# Side-chain requirements for a nanobody against the protease Prp

The target is the ribosomal processing cysteine protease Prp from Desulfitibacter, or possibly one domain of it.

Target sequence: MVIVKIIFKDKDNKEIVGFQIEGHAHFSQKGQDIVCSAVSVLAQTTIIGLGKYLCESSFNYSIKDGYLDCKLQNKLTSDENKAAQILLTTMYLGIQSIEESYASHVRILKEV

Starting nanobody, numbered sequentially along the chain: EVQLVESGGGLVQAGGSLRLSCVASGITIPNGARAWYRQPPGNERDWVATILAKHKQYADSVKGRFTVSRDNAKNTLYLQMNSLEPEDTATYYCWDMFGAIWGQGTLVTVSS

Predicted structure:
């Protein structure tokens, strides 16, 4: 099972400031490989997008086996924050769509 | 299905250089996350470097000496290792996030 933690700025669950993805899906199972690959594509593409529109000092990430972490830094410009919210919210909506169909493989947790 | 094959390992004297290659076959994300890990004899596998798009991250122990790069046209990941030390002796493994898969490893031995 893959656990996706979405980290919000405040309790209103509107502004995303980071995310974490944990878990080993054993990719020896065909159905599980596809679901984990879909979550992985969304996460990697989001981080690539953040790197395009944000300065390197505006966010950090770590990608290791079984663990992915990404967090916005403090004091983004208004333009950087708009881009980050579009990218992060789009990723979140994509992962929600996967969770709705594959709840035994993906679970979303919301944190502040 | 992703498959990874490392090559370029061997015996080198301290202070020397080696370049490792990792050729990927199957369906990959060209700008997706790939990494080098190493497993010293009798020890656990340690993270060495990660590349995502053009962004690169390194373990503190290799910063300034190792450079990760890739050639998307050849679907090949590289690790340029300079100023090698006996402590760099390990089996080096390539890892792909999308496939969540490891290569078989290539042995690097650094003699004093």
């Amino acid at each position: 099972m893959v656990i996706v933690k979405i980290i919000f700025k405040d309790k209103d669950n509107k502004e995303i400031v980071g995310f974490q993805i944990e878990g080993h899906a054993h990719f020896s199972q065909k159905g599980q490989d596809i679901v984990c690959s879909a979550v992985s594509v969304l996460a990697q593409t989001t981080i690539i997008g953040l790197g395009k529109y944000l300065c390197e000092s505006s966010f950090n990430y770590s990608i290791k086996d079984g663990y992915l972490d990404c967090k916005l830094q403090n004091k983004l410009t208004s333009d950087e924050n708009k881009a980050a919210q579009i990218l992060l919210t789009t990723m979140y909506l994509g992962i929600q769509s996967i969770e709705e169909s594959y709840a035994s493989h993906v679970r979303i947790l919301k944190e502040v | 299905e992703v498959q990874l094959v490392e090559s370029g390992g061997g015996l080198v004297q301290a202070g020397g250089s080696l370049r490792l290659s990792c050729v990927a076959s199957g369906i990959t994300i060209p700008n997706g996350a790939r990494a080098w890990y190493r497993q010293p004899p009798g020890n656990e596998r340690d993270w060495v470097a990660t590349i995502l798009a053009k962004h690169k991250q390194y373990a503190d122990s290799v910063k300034g000496r190792f450079t990760v790069s890739r050639d998307n046209a050849k679907n090949t990941l590289y690790l340029q290792m300079n100023s090698l030390e006996p402590e760099d002796t390990a089996t080096y493994y390539c890892w792909d996030m999308f496939g969540a898969i490891w290569g078989q490893g290539t042995l690097v031995t650094v003699s004093s």

All structures and binding effects described here are inferred by computation, and none is an experimental observation.

## CDR2 and CDR3 at the target's helices and strands

The first variant, p.His55Leu, replaces a CDR2 histidine that only grazes the target's Gly51, Glu56 and Tyr61. It is predicted to improve binding and becomes the running best. Leu55 packs against target Ile47 and Tyr61, while binder Leu52 shifts from Tyr61 toward Gln44 and Ile63. An aliphatic side chain probably fits this largely nonpolar patch better than a polar ring.

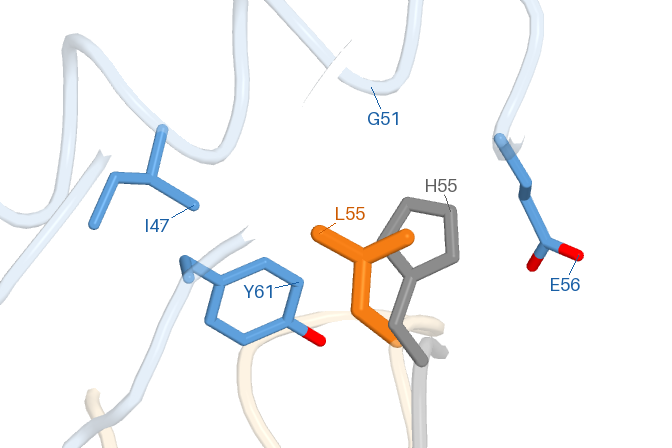
Close-up of p.His55Leu with target Ile47, Gly51, Glu56 and Tyr61, showing the old side chain in gray, the new one in orange and the target's residues in blue. Each close-up shows one of several predicted models, with close polar atoms joined by dashes; a bond that most other predictions lack is treated as absent in the text.

The next variant combines p.Leu55Gly, p.Met97Ser and p.Phe98Glu. Besides the Leu55 contacts, this concerns Met97, which lies against target Gln44, Ile63 and Leu68, and Phe98, which covers target Ser37 and Val41. The variant ranks far lower, and no reliable bound arrangement emerges. Removing so much hydrophobic surface is a plausible cause, although no single substitution can be blamed.

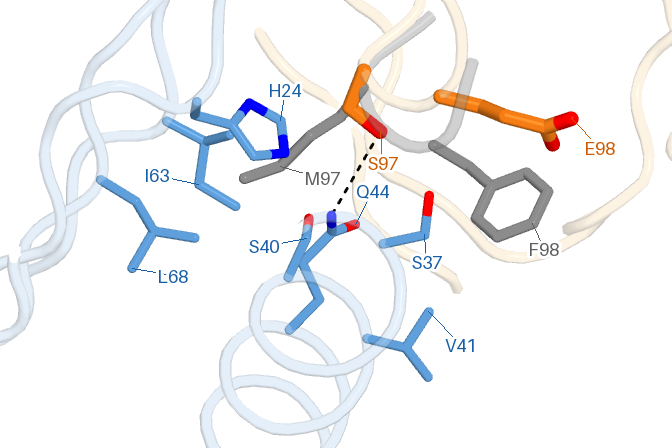
Close-up of p.Met97Ser and p.Phe98Glu with target Ser37, Val41, Gln44, Ile63 and Leu68.

In CDR2, p.Ala53Gly removes a methyl group that rests on target Ile48. The substitution is predicted to be harmless but brings no gain, and is not retained. Gly53 hardly reaches Ile48. Binder Leu55 gains target Glu56 and Phe59, while binder Tyr37, Trp47 and Thr50 lose their contacts along target residues 63 to 65. These shifts may offset one another, or the methyl may simply matter little.

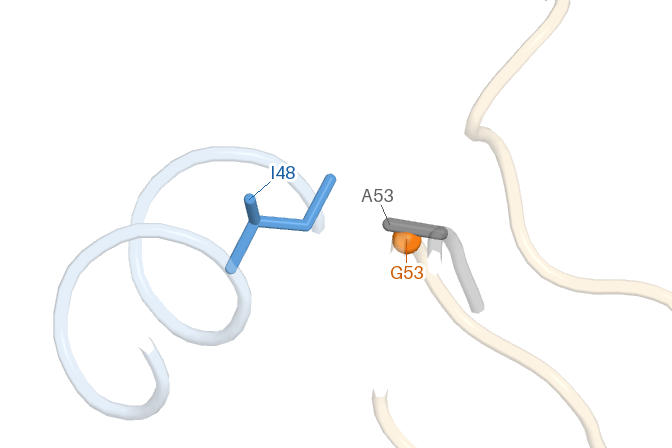
Close-up of p.Ala53Gly with target Ile48.

The CDR3 substitution p.Met97Phe puts a ring where methionine meets target Gln44, Ile63 and Leu68. It comes out behind in the prediction. Phe97 touches the same residues, so the contacts alone do not explain the loss. A rigid, bulky ring may fit the space less comfortably than a flexible chain.

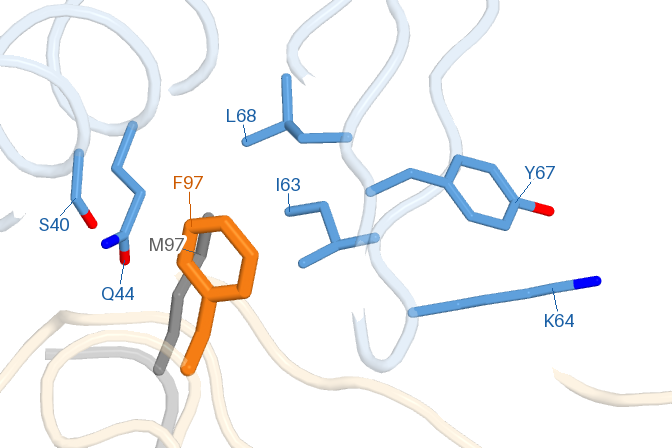
Close-up of p.Met97Phe with target Gln44, Ile63 and Leu68.

With p.Thr50Phe, CDR2 gives up a threonine that hydrogen bonds to the backbone of target Ile63. This is predicted to destabilize the complex severely, and the model cannot place the binder with confidence. Phenylalanine lacks the hydroxyl, but other variants lose this bond at no net cost, so crowding against the target strand is the likelier explanation.

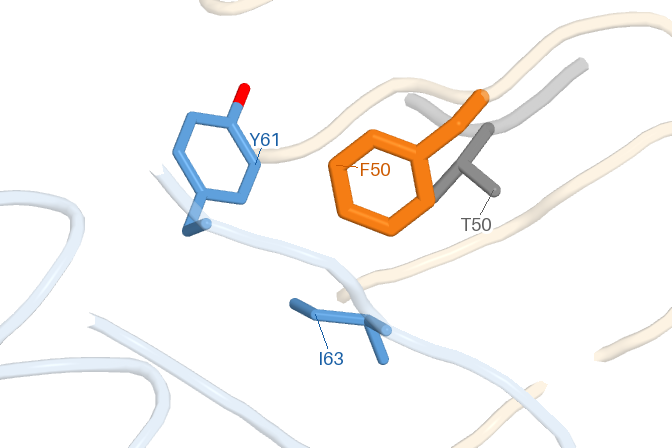
Close-up of p.Thr50Phe with target Tyr61 and Ile63.

The substitution p.Leu52Ile alters the branching of a CDR2 residue seated among target Gln44, Ile47, Ile48 and Ile63. It is predicted to stabilize the complex and joins Leu55 in the running best. Ile52 keeps those partners and adds Tyr61, and binder Leu55 now reaches target Glu56 and Phe59. Since the isomers are equal in size, shape probably accounts for the gain in this groove between helix and strand.

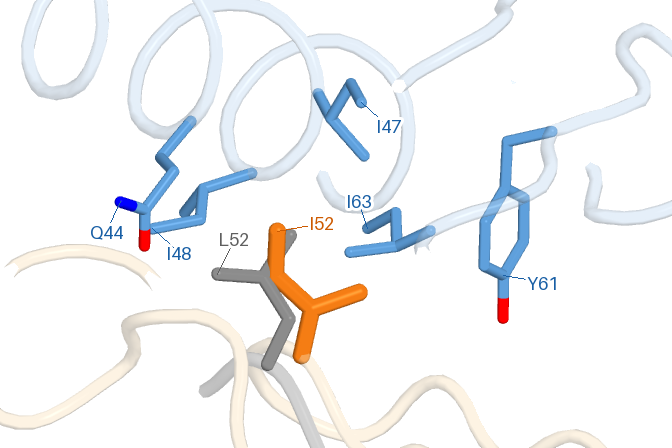
Close-up of p.Leu52Ile with target Gln44, Ile47, Ile48, Tyr61 and Ile63.

Further along CDR2, p.Gln57Lys replaces a glutamine that lies on target Tyr61 and hydrogen bonds to its backbone. Predicted binding is essentially unchanged, and Gln57 stays. Lys57 still packs on Tyr61 but bonds to target Asn60 instead. Either long polar side chain seems able to find a partner here.

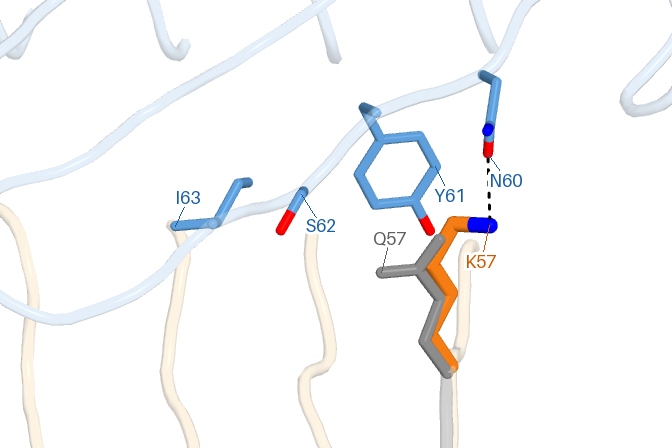
Close-up of p.Gln57Lys with target Asn60 and Tyr61.

The variant p.Leu55Phe enlarges the leucine now lying against target Glu56, Phe59 and Tyr61. It is predicted to impair binding. Phe55 retains Glu56 and Tyr61 but exchanges Phe59 for Gly51. Both histidine and phenylalanine thus trail leucine, which suggests that the site prefers a branched aliphatic shape to a flat ring.

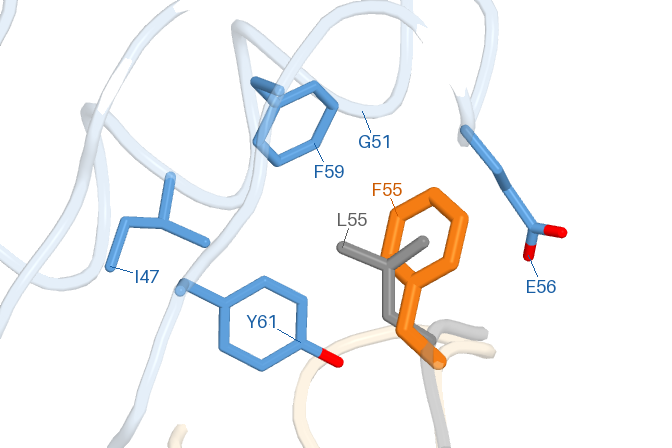
Close-up of p.Leu55Phe with target Gly51, Glu56, Phe59 and Tyr61.

## CDR3 from the Val41 helix to the Asp65 loop

In the running best, binder Met97 contacts target His24, Gln44 and Leu68, and p.Met97Ala cuts it back to a methyl group. The variant ranks about level and is not adopted. Ala97 only brushes target Ser40, Gln44 and Ile63, and binder Thr50 stops packing on Ile63. Methionine apparently adds little despite its contacts, and the position accepts a small residue more readily than a ring.

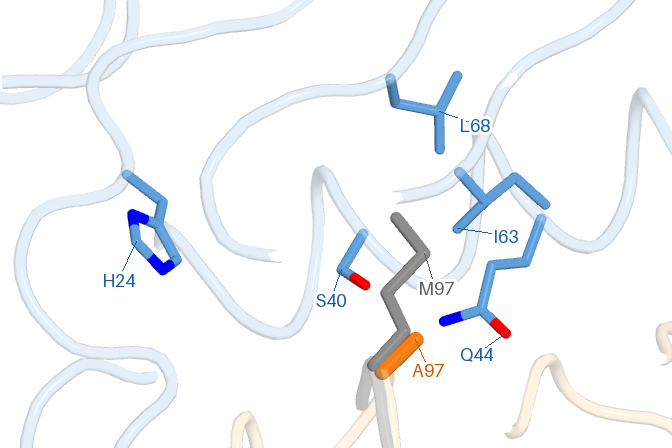
Close-up of p.Met97Ala with target His24, Ser40, Gln44, Ile63 and Leu68.

Next door, p.Phe98Trp enlarges the ring that covers target Ser37 and Val41. The change is predicted to be harmful. Trp98 holds on to Val41 but loses Ser37, perhaps because the wider indole cannot lie as snugly along the helix.

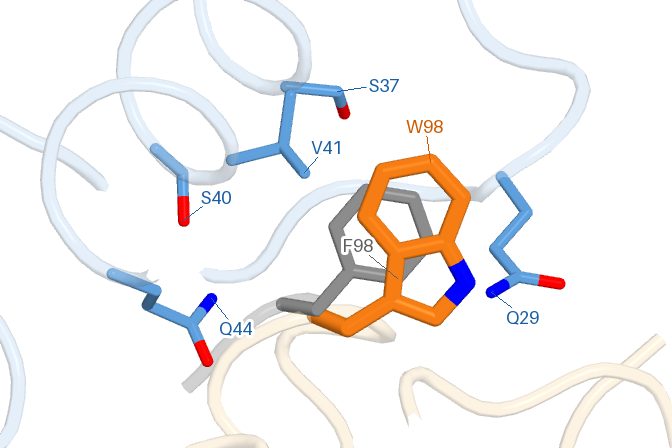
Close-up of p.Phe98Trp with target Ser37 and Val41.

The substitution p.Trp95Gln replaces a tryptophan that spans target Ile63, Lys64 and Asp65 and hydrogen bonds to the aspartate. It comes out far behind in the prediction. Gln95 preserves the bond and packing with Asp65 but leaves Ile63 and Lys64, and a new contact between binder Met97 and Ile63 does not compensate. The value of Trp95 therefore seems to lie mainly in its broad ring surface.

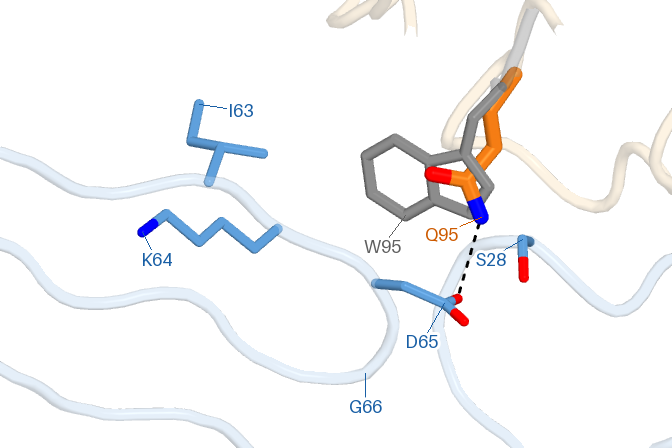
Close-up of p.Trp95Gln with target Ile63, Lys64 and Asp65.

## CDR1 and the other loops around target Gln44

Binder Ala33 packs on target Ile63 and hydrogen bonds through its backbone to target Gln44. The variant p.Ala33Thr ranks far lower. Thr33 keeps both interactions and even adds a side-chain bond to Gln44. However, binder Thr50 loses its bond and packing with Ile63, and binder Leu55 slips from target Glu56 toward Gly51. The branched side chain may be too large for the space, though the contacts do not fully account for so large a penalty.

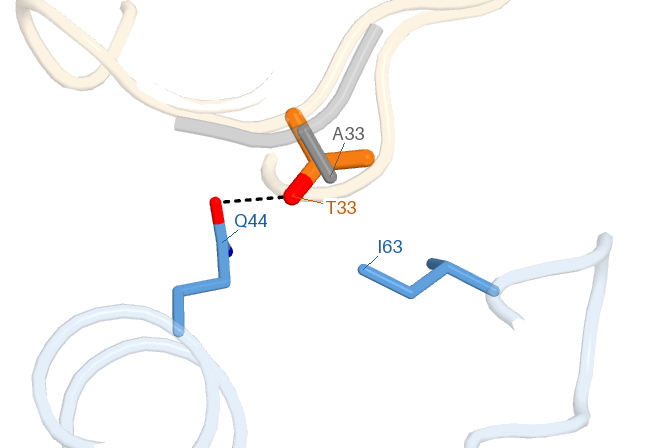
Close-up of p.Ala33Thr with target Gln44 and Ile63.

The adjacent substitution p.Gly32Met adds a side chain where glycine scarcely meets target Gln44 and Ile48. It is predicted to be neutral and is set aside. Met32 packs on Gln44, and binder Leu55 and Met97 gain target Gly51 and Ile63, respectively. Meanwhile, binder Ile29 leaves target Val41 and Thr50 leaves Ile63. There appears to be room at position 32, with gains and losses roughly cancelling.

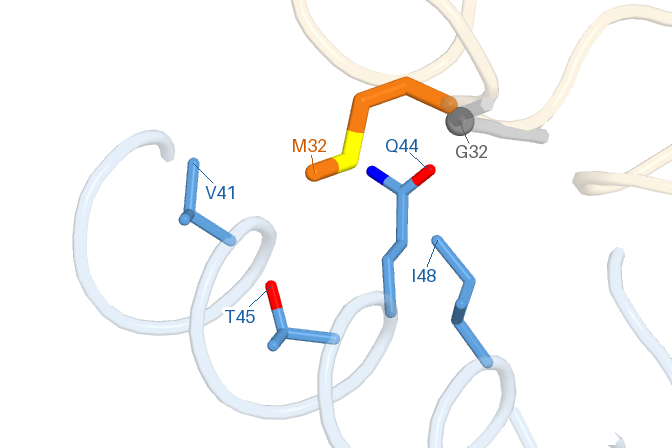
Close-up of p.Gly32Met with target Val41, Gln44 and Ile48.

Another variant joins p.Asn31Gln, p.Ala33Pro and p.Ala100Ser. Asn31 sits at the fringe of target Ile48, Ala33 meets Gln44 and Ile63 as before, and Ala100 skims target His24 and Phe27. The combination is predicted to impair binding severely and yields no dependable model of the complex. Proline is a reasonable suspect, since it constrains the backbone and has no amide hydrogen to donate, but its effect is not isolated.

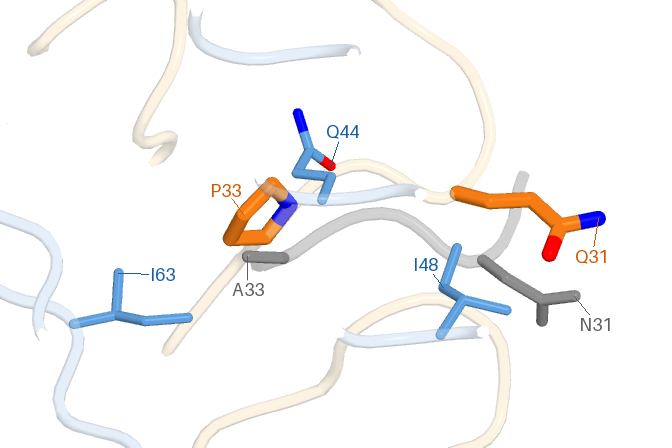
Close-up of p.Ala33Pro and p.Asn31Gln with target Gln44, Ile48 and Ile63.

The combination of p.Gln57Lys, p.Phe98Leu and p.Ala100Glu alters the residues facing, in turn, target Tyr61, the Ser37 and Val41 patch, and the edge of His24 and Phe27. It ranks about the same as the running best, which stands. Lys57 packs on Tyr61 and bonds to both its backbone and Asn60. Leu98 keeps only Ser37, and Glu100 bonds to His24. Either leucine is adequate at position 98 or the new polar contacts mask its cost.

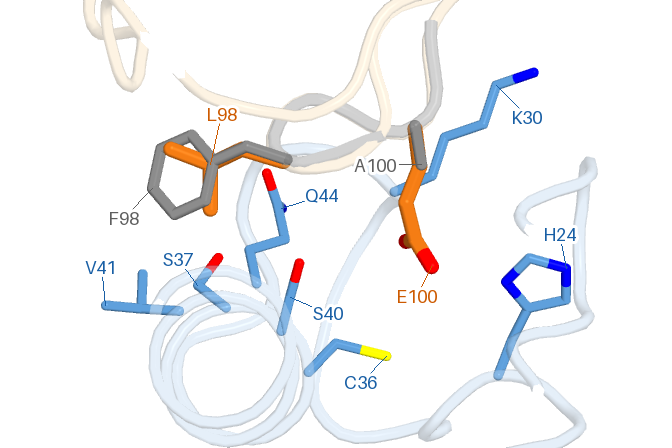
Close-up of p.Phe98Leu and p.Ala100Glu with target His24, Ser37 and Val41.

The substitutions p.Asn31Asp, p.Gly32Leu and p.Ala53Gly all lie near target Ile48. Asn31 and Gly32 make glancing contact with it, Gly32 also with Gln44, and Ala53 packs against it. The variant comes out ahead in the prediction, and all three enter the running best. Leu32 packs on Gln44, whereas Asp31 and Gly53 only graze Ile48. Binder Leu55 gains target Gly51 and Met97 gains Ile63, while binder Ile29, Tyr37 and Trp47 lose target Val41, Asp65 and Lys64, respectively. Leu32 may contribute, but methionine reached Gln44 without benefit and Gly53 alone was neutral, so the gain can be assigned only to the set.

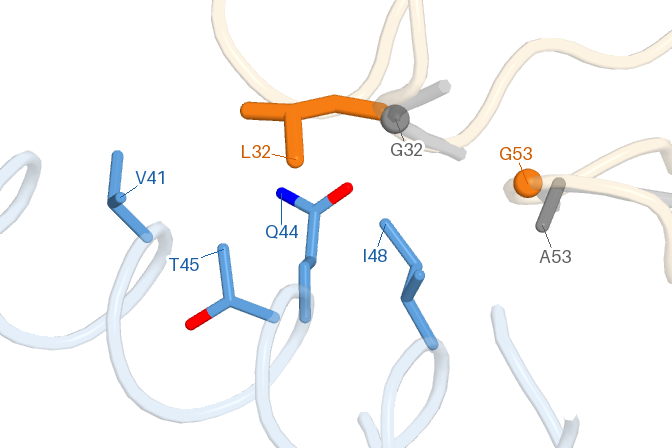
Close-up of p.Gly32Leu and p.Ala53Gly with target Gln44 and Ile48.

With p.Ala33His, p.Gly53Phe and p.Ala100Trp, rings replace the alanine beside target Gln44 and Ile63, the glycine near Ile48, and an alanine that now just reaches target Ala25. The variant is predicted to destabilize the complex greatly. His33 keeps the alanine's interactions, Phe53 packs on Ile48, and Trp100 meets target Gly66. Binder Trp102 gains target Asp65, but Trp95 loses Ile63. The added bulk may push Trp95 out of place, although the substitution responsible cannot be identified.

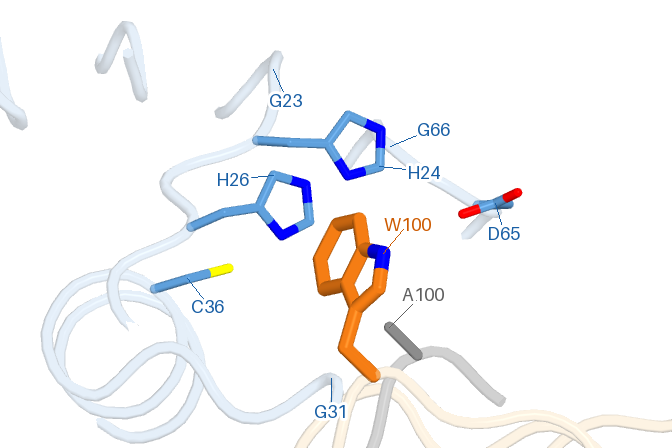
Close-up of p.Ala100Trp with target His24, Asp65 and Gly66.

On its own, p.Ala100Glu places a charge on the CDR3 residue that lightly touches target Ala25. It is predicted to be harmless, without benefit, and Ala100 remains. Glu100 makes only marginal contact with target His24, which suggests a peripheral position able to accommodate a charge.

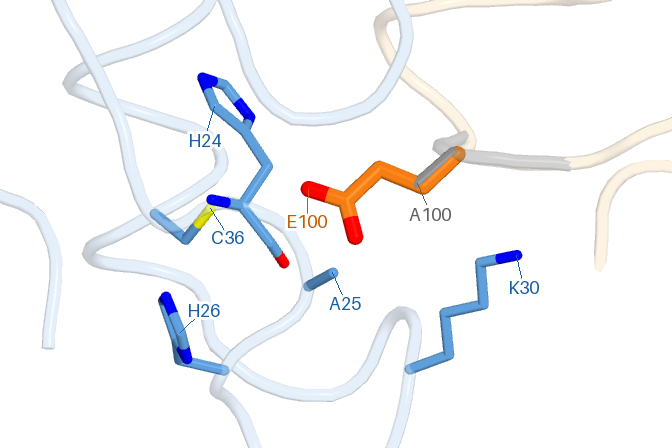
Close-up of p.Ala100Glu with target His24 and Ala25.

## The resulting interface

The best design overall carries p.Asn31Asp, p.Gly32Leu, p.Leu52Ile, p.Ala53Gly and p.His55Leu. It ranks far higher than the starting nanobody, and its interface is predicted with confidence.

Final sequence: EVQLVESGGGLVQAGGSLRLSCVASGITIPDLARAWYRQPPGNERDWVATIIGKLKQYADSVKGRFTVSRDNAKNTLYLQMNSLEPEDTATYYCWDMFGAIWGQGTLVTVSS

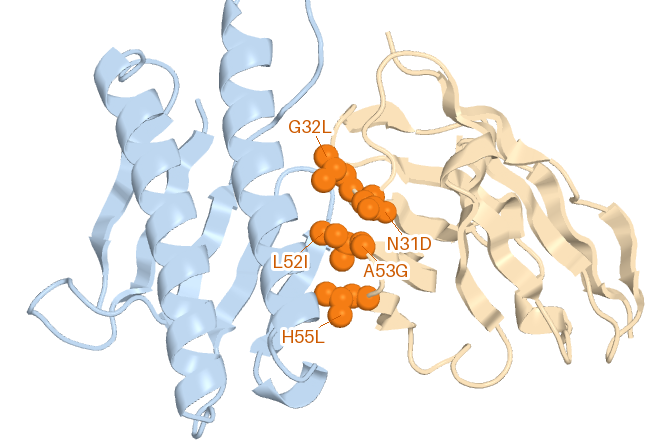
The whole final complex, with the target in pale blue, the binder in pale orange and the side chains that differ from the start as orange spheres.

The predictions favor a binder that covers the target's Gln44, Ile47 and Ile48 helix and the neighboring Tyr61 and Ile63 strand with closely fitted nonpolar side chains. In CDR2, this means isoleucine at position 52 and leucine at 55. In CDR3, it means the broad ring of Trp95 across target Ile63 to Asp65, and phenylalanine in preference to tryptophan at 98, over target Val41. Binder position 33 is best left as alanine, with its backbone bonded to target Gln44, and position 50 as threonine. Leu32 is favored in the company of Asp31 and Gly53.

There is more latitude at binder position 57, which takes glutamine or lysine, at 97, which takes methionine or alanine, and at 100, which takes alanine or glutamate. The predictions argue against rings at 50, 55 and 97, against enlarging Ala33, and against stripping several hydrophobic contacts at once. On this surface, an extra hydrogen bond or a larger side chain appears to be worth less than a good fit.